# Designing a minibinder against a DUF3791 protein

The binder covers a mostly helical surface of a DUF3791 domain-containing protein from Bacteroidales, where isoleucines and a methionine form an oily patch bordered by charged side chains. Every structure and outcome here is computed, not measured.

Target: MNTNFKKIGELLYLRRKSKGLTQDEVGAMIGVQKAMVSKVENGLCVNFNTISRIADALEVEPVVELKPIKKADKNVIDYIMTAIIEFSKRHRLTIREASNYLNRFKGIAFLTEFYDVEHTLSFNDCVDDLTVVCQNNGGAIK

Starting binder: MITQEQAEESIAYLQEARREGVTPENEDEIWERLATLTDFIRQHPNADPQVVDDAIELLEFFIFKFFLN

Predicted starting complex, target first:
């Protein structure tokens, strides 16, 4: 991550030098001080809009490539969805209603934070824990 | 007793919903289809691996969309 911003900063520096422009001149073209141009060239700026504006002034276009991220652990995804389904059955909610309630009152955050323990429990125990967690966070469902 | 045909129909629906985006009009159906896929995976430990992979991909996409947006 930091290496990518260092690399693009170095490329922008070389492009600026090849066009014979100072950091002051590039900064003036886009309405920023030369210190901001220097930060971008040294990889210290992670604002892509700023990077793109400098690139535009230098008549180059940054190419953004999306590489596949690591898939979420399918066991965690399956567990969260099943807990929502079981909560909806216990409390006679639609799946959408259960999802919104659990998200709003910290139930989803609880499941993700305490997955290592909660997935070893029965879903009845998990739903009991979710009911209490949500109550403690302002939820009205008992 | 979710059939493979029902799972494939839910996959097709969710693939289209992924392209179209979530709206107030389709969100309830999206959730019902996600529940259908979750039930299918649990009911069929020996299901076609491609169908399971497609289902997990959609579950991942929509769970992240709803909770990590």

Residues numbered 70 or above belong to the target, and lower numbers to the binder unless stated otherwise. Each trial is compared with the template, the best design so far, and its edits are dropped unless they improve on it.

## The charged borders and helix 3

Problem: What follows from P24V in a loop, D28Q in helix 2 and F64L in helix 3?

Solution: The variant is a poorer predicted binder. In the template, D28 forms a salt bridge with target R96, P24 grazes that arginine, and F64 rests against A72. The variant cannot be placed reliably, so the lost charge is only a possible cause.

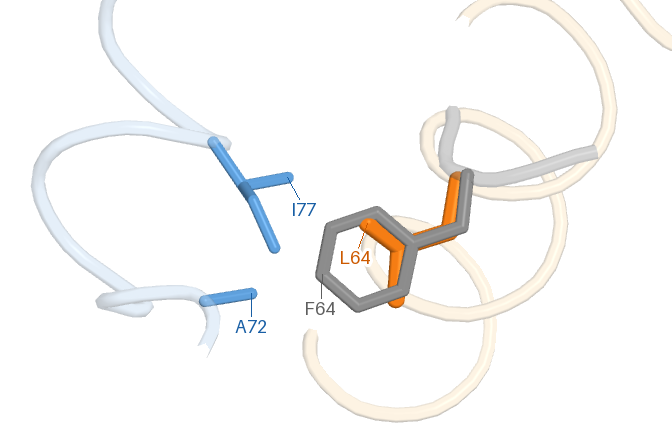
F64L is shown near target A72 and I77, with the old side chain gray, the new one orange and target residues blue. The close-ups each come from a single predicted structure, whose polar contacts are dashed; the text follows the consensus of the predictions, so the two can differ.

Problem: How do A35M and R42Q, both in helix 2, fare?

Solution: The modelled interaction gets weaker, and the binder's position becomes uncertain. A35 normally nestles against target I85 and I95, while R42 pairs with D78 and hydrogen-bonds to T82. Methionine may crowd the first site, and glutamine cannot supply a salt bridge at the second.

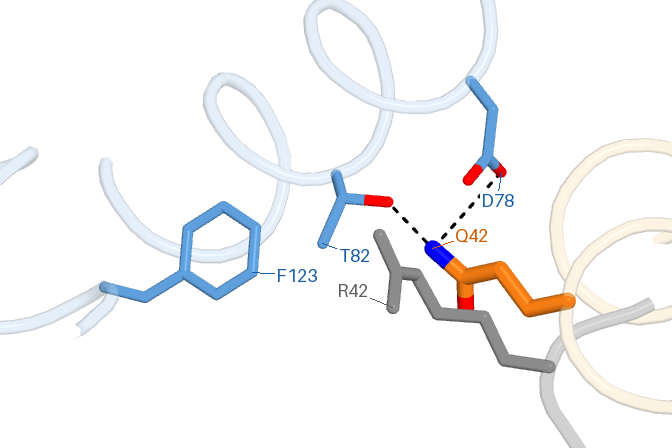
R42Q appears beside target D78, T82 and F123.

Problem: What do I63F and F64D do in helix 3?

Solution: They give a far better predicted binder, which becomes the template. Where I63 meets only target I77, F63 also reaches A72 and I80. D64 gives up the old ring's contact with A72 and just brushes K70. Elsewhere, L59 gains M81, E60 moves from K71 to I77, and E27 loses its salt bridge with R96. Broader nonpolar contact plausibly helps, although neither edit is tested alone.

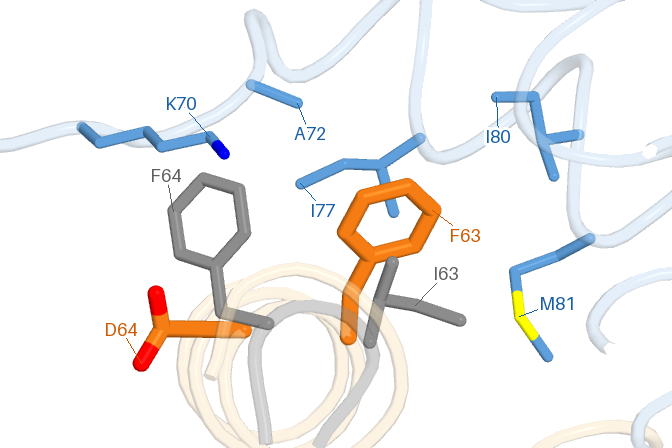
I63F and F64D are drawn with target K70, A72, I77 and I80.

Problem: What happens with R42M and D64N, one in each contacting helix?

Solution: The modelled interaction gets much weaker. M42 loses the arginine's contacts with target D78, T82 and F123, and N64 loses the faint contact with K70. Both edits remove a charge facing its opposite, which may explain the drop.

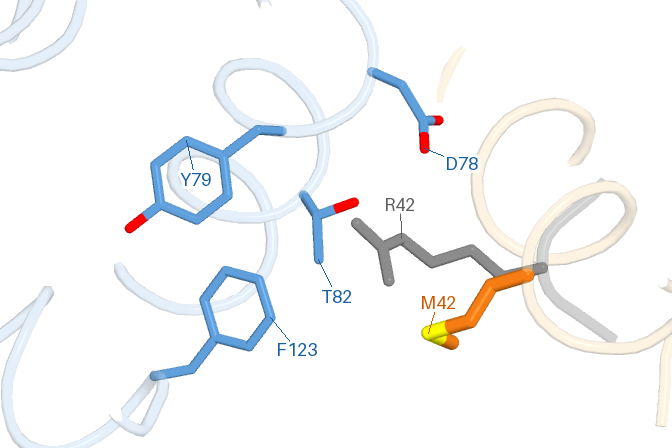
R42M is shown with target D78, T82 and F123.

## The nonpolar patch facing helix 2

Problem: How does the template respond to W31S and D39W in helix 2, with L68W in helix 3?

Solution: The result is a far poorer predicted binder with no dependable placement. The template's W31 spans target M81, I95, R96 and S99, while D39 skims I85 and L68 lies against K70. Serine is probably too small to cover tryptophan's site, though the two added rings could also interfere.

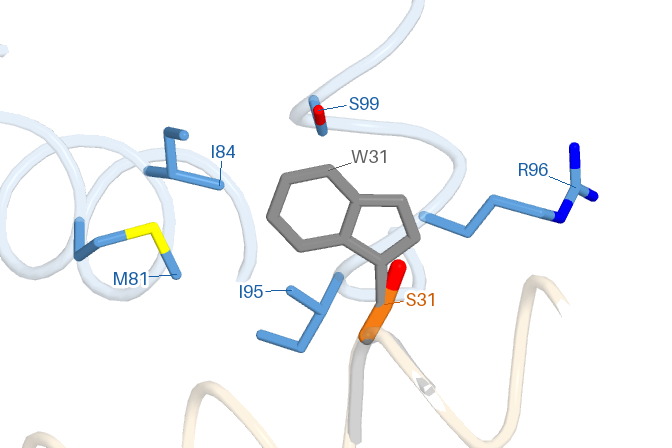
W31S, laid onto the earlier design's pose, is shown among target M81, I95, R96 and S99.

Problem: What comes of A35I and T38N, a helical turn apart?

Solution: Predicted binding is much weaker, and the binder shifts. I35 adds target M81 to alanine's partners, while N38 keeps M81 but trades I85 for a hydrogen bond to D78. D28 and W31 no longer lie against R96, nor R42 against T82. New contacts, including an E27 salt bridge with R96, apparently do not compensate.

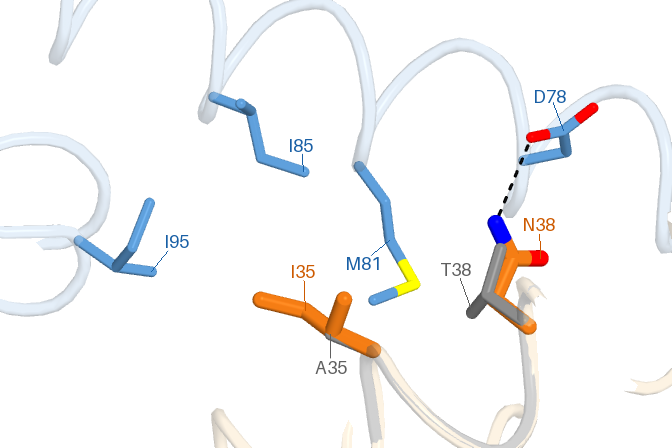
A35I and T38N appear with target D78, M81, I85 and I95, with the old binder laid onto the new pose.

## The rim and its nonpolar neighbours

Problem: What is the effect of D28S in helix 2 with D64Q in helix 3?

Solution: The modelled interaction weakens sharply. S28 loses the salt bridge and only grazes target R96, while Q64 brushes K70 much as aspartate does. The broken ion pair is the most visible explanation, but both edits remove negative charge.

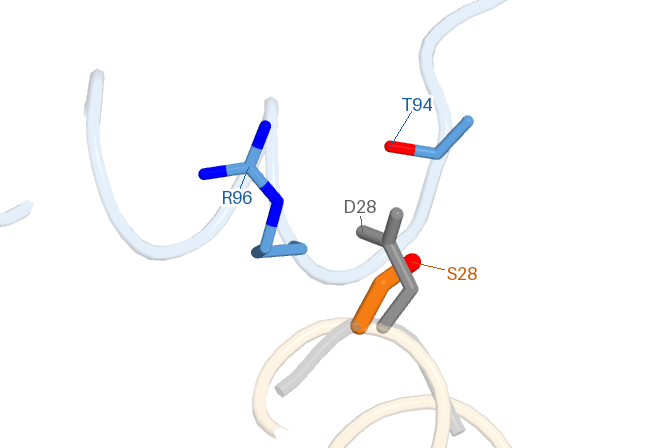
D28S is shown beside target T94 and R96.

Problem: How does D28E fare alongside L68F, near the binder's C terminus?

Solution: This is a much poorer predicted binder. E28 keeps the salt bridge with target R96 but not aspartate's close fit, and F68 loses leucine's contact with K70. Either loss could matter, so retaining the charge does not guarantee the result.

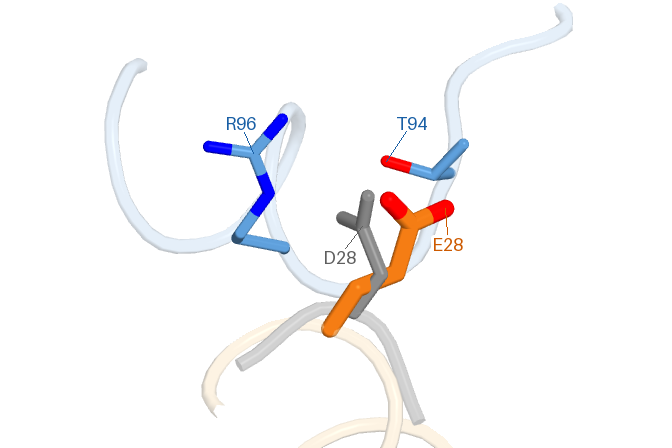
D28E is drawn with target T94 and R96.

Problem: What do the adjacent helix 2 edits L34F and A35L produce?

Solution: The modelled interaction gets far weaker. In the template, L34 only skims target M81, and A35 sits against I85 and I95. Extra bulk may hold the helices apart, but the variant's placement is too uncertain to show this.

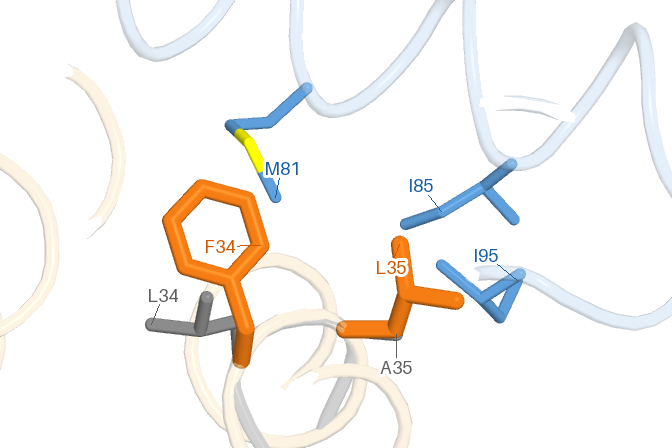
L34F and A35L, laid onto the earlier design's pose, appear with target M81, I85 and I95.

Problem: What happens when D28Y and L68Y put tyrosine in both helices?

Solution: A far poorer predicted binder results. Y28 exchanges the salt bridge with target R96 for contact with T94. Y68 replaces leucine's firm contact at K70 with glancing ones at K70, A72 and T112, and R42 leaves F123. The rings seem to offer less than they displace.

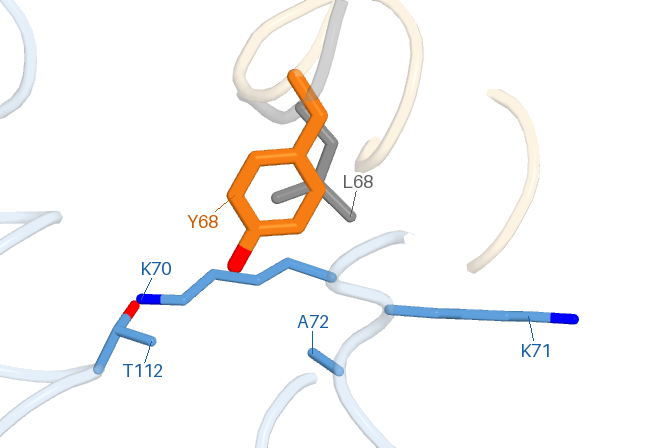
L68Y is shown near target K70, A72 and T112.

## The surface around target D78 and I95

Problem: What follows from W31F in helix 2, with I56W and K65E in helix 3?

Solution: The modelled interaction gets stronger, and all three edits enter the template. Whereas I56 has no lasting partner in the preceding template, W56 lies across target K74, I77 and D78, a plausible source of the gain. F31 keeps I95, R96 and S99 but loses M81, as does L59. Position 65 stays out of the interface, and the F66 backbone gains a hydrogen bond to N103.

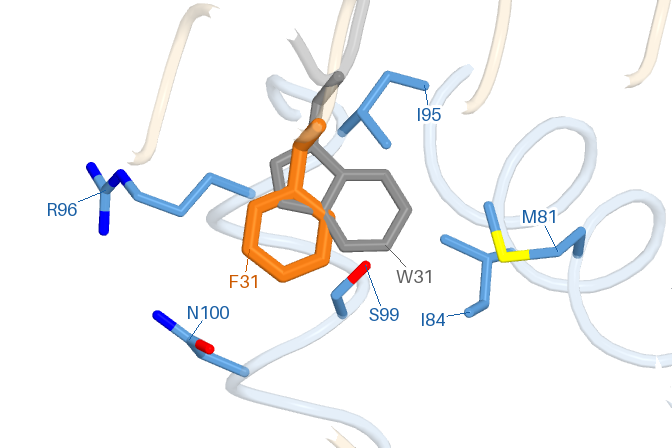
W31F appears among target M81, I95, R96 and S99.

Problem: How do E27W and R42H, at opposite ends of helix 2, perform?

Solution: The variant is a much poorer predicted binder. W27 rests on target R96, as glutamate does. H42 hydrogen-bonds to D78 and touches T82, but lacks arginine's salt bridge and its hydrogen bond to T82. Shorter and mostly neutral, histidine probably suits this acidic site less well.

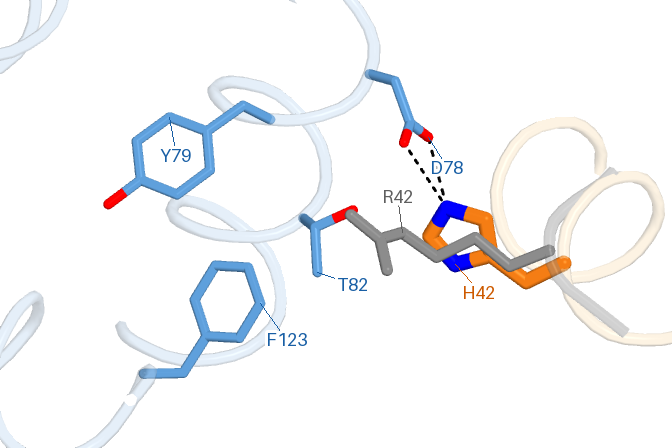
R42H is drawn beside target D78 and T82.

Problem: What if E27W is paired with T38F, in the middle of helix 2?

Solution: Predicted binding falls steeply, and no trustworthy arrangement emerges. The template's E27 meets target R96, and T38 fits against M81 and I85. A phenyl ring may be too large there, although E27W could share the blame.

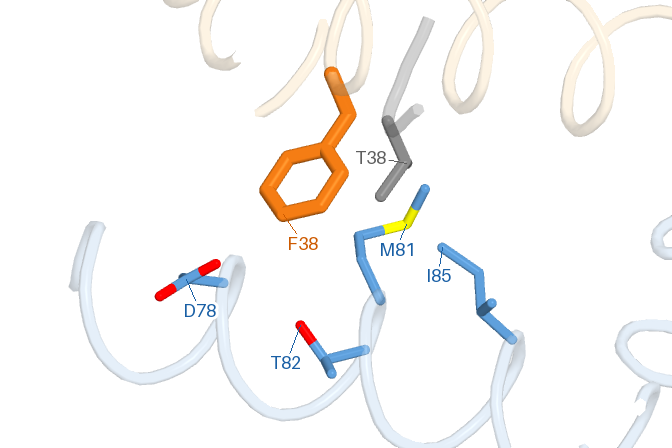
T38F is shown with target D78, M81, T82 and I85.

Problem: What do A35Y and D39E do in helix 2?

Solution: They make the modelled interaction much weaker. Y35 still meets target I85 and I95, but E39 loses aspartate's light touch on I85. T38 also parts from I85, and R42 from F123, suggesting that tyrosine props the helix away.

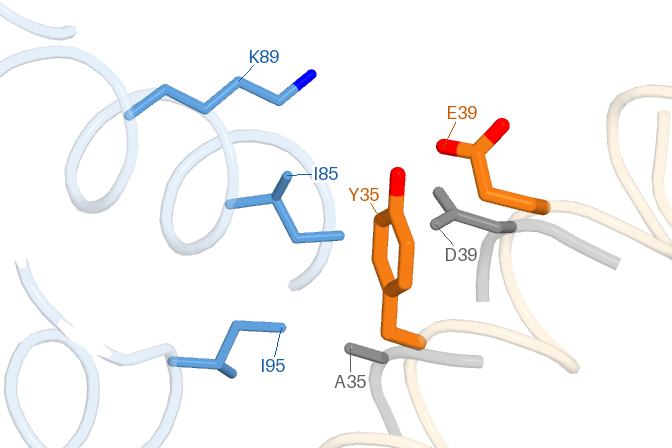
A35Y and D39E appear with target I85, K89 and I95.

Problem: What happens when F31W and E65K return these positions to their starting residues?

Solution: The design is a better predicted binder and becomes the template. W31 adds target M81 and I84 to phenylalanine's partners, L59 regains M81, and L68 reaches K71. K65 makes no lasting contact, so the larger ring is the likelier cause. Only I56W now separates this design from the template made by I63F and F64D, which isolates W56 as a predicted gain.

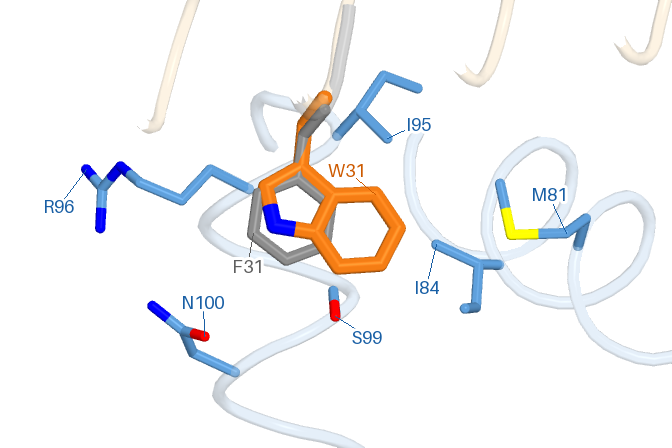
F31W is shown among target M81, I84, I95, R96 and S99.

Problem: How does R42Y in helix 2 fare with W56E and F66N in helix 3?

Solution: The modelled interaction gets far weaker. Y42 loses arginine's bonds to target D78 and T82. E56 keeps K74 but leaves I77 and brings a negative charge near D78, which probably repels it. N66 preserves the hydrogen bond to N103, which comes from the backbone, while W31 loses I84.

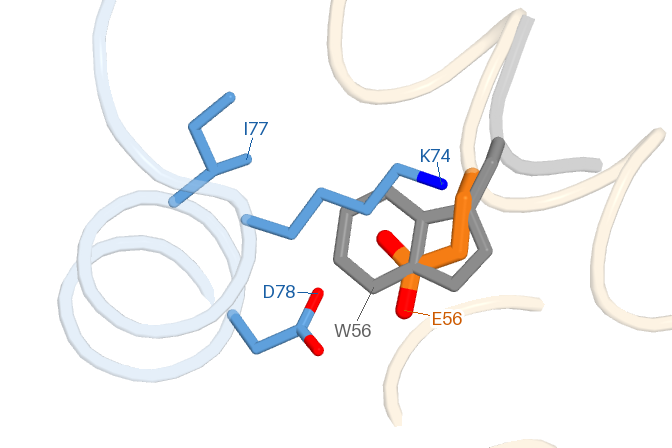
W56E is drawn with target K74, I77 and D78.

## The whole interface

The best design carries I56W, I63F and F64D, and is a far better predicted binder than the start, with a confidently modelled interface.

Final binder: MITQEQAEESIAYLQEARREGVTPENEDEIWERLATLTDFIRQHPNADPQVVDDAWELLEFFFDKFFLN

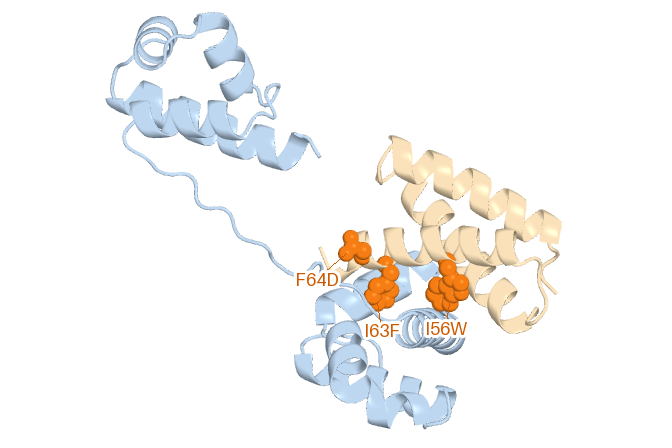
The final complex shows the target in pale blue and the binder in pale orange, with side chains that differ from the start as orange spheres.

The predictions favor large aromatic side chains at selected sites: W31 across target M81, I84 and I95, W56 beside K74 and I77, and F63 over A72, I77 and I80. F67 covers I84 and I108 but is never varied. Around this core, they favor complementary charges, with D28 facing target R96, R42 facing D78 and, less certainly, D64 near K70. Leucine appears preferable to a ring at position 68.

Most edits come in groups, so these preferences are largely inferred. The predictions argue against enlarging A35 or T38 where helix 2 meets the target's isoleucines, shrinking W31, neutralizing either salt bridge, or placing an acid beside target D78.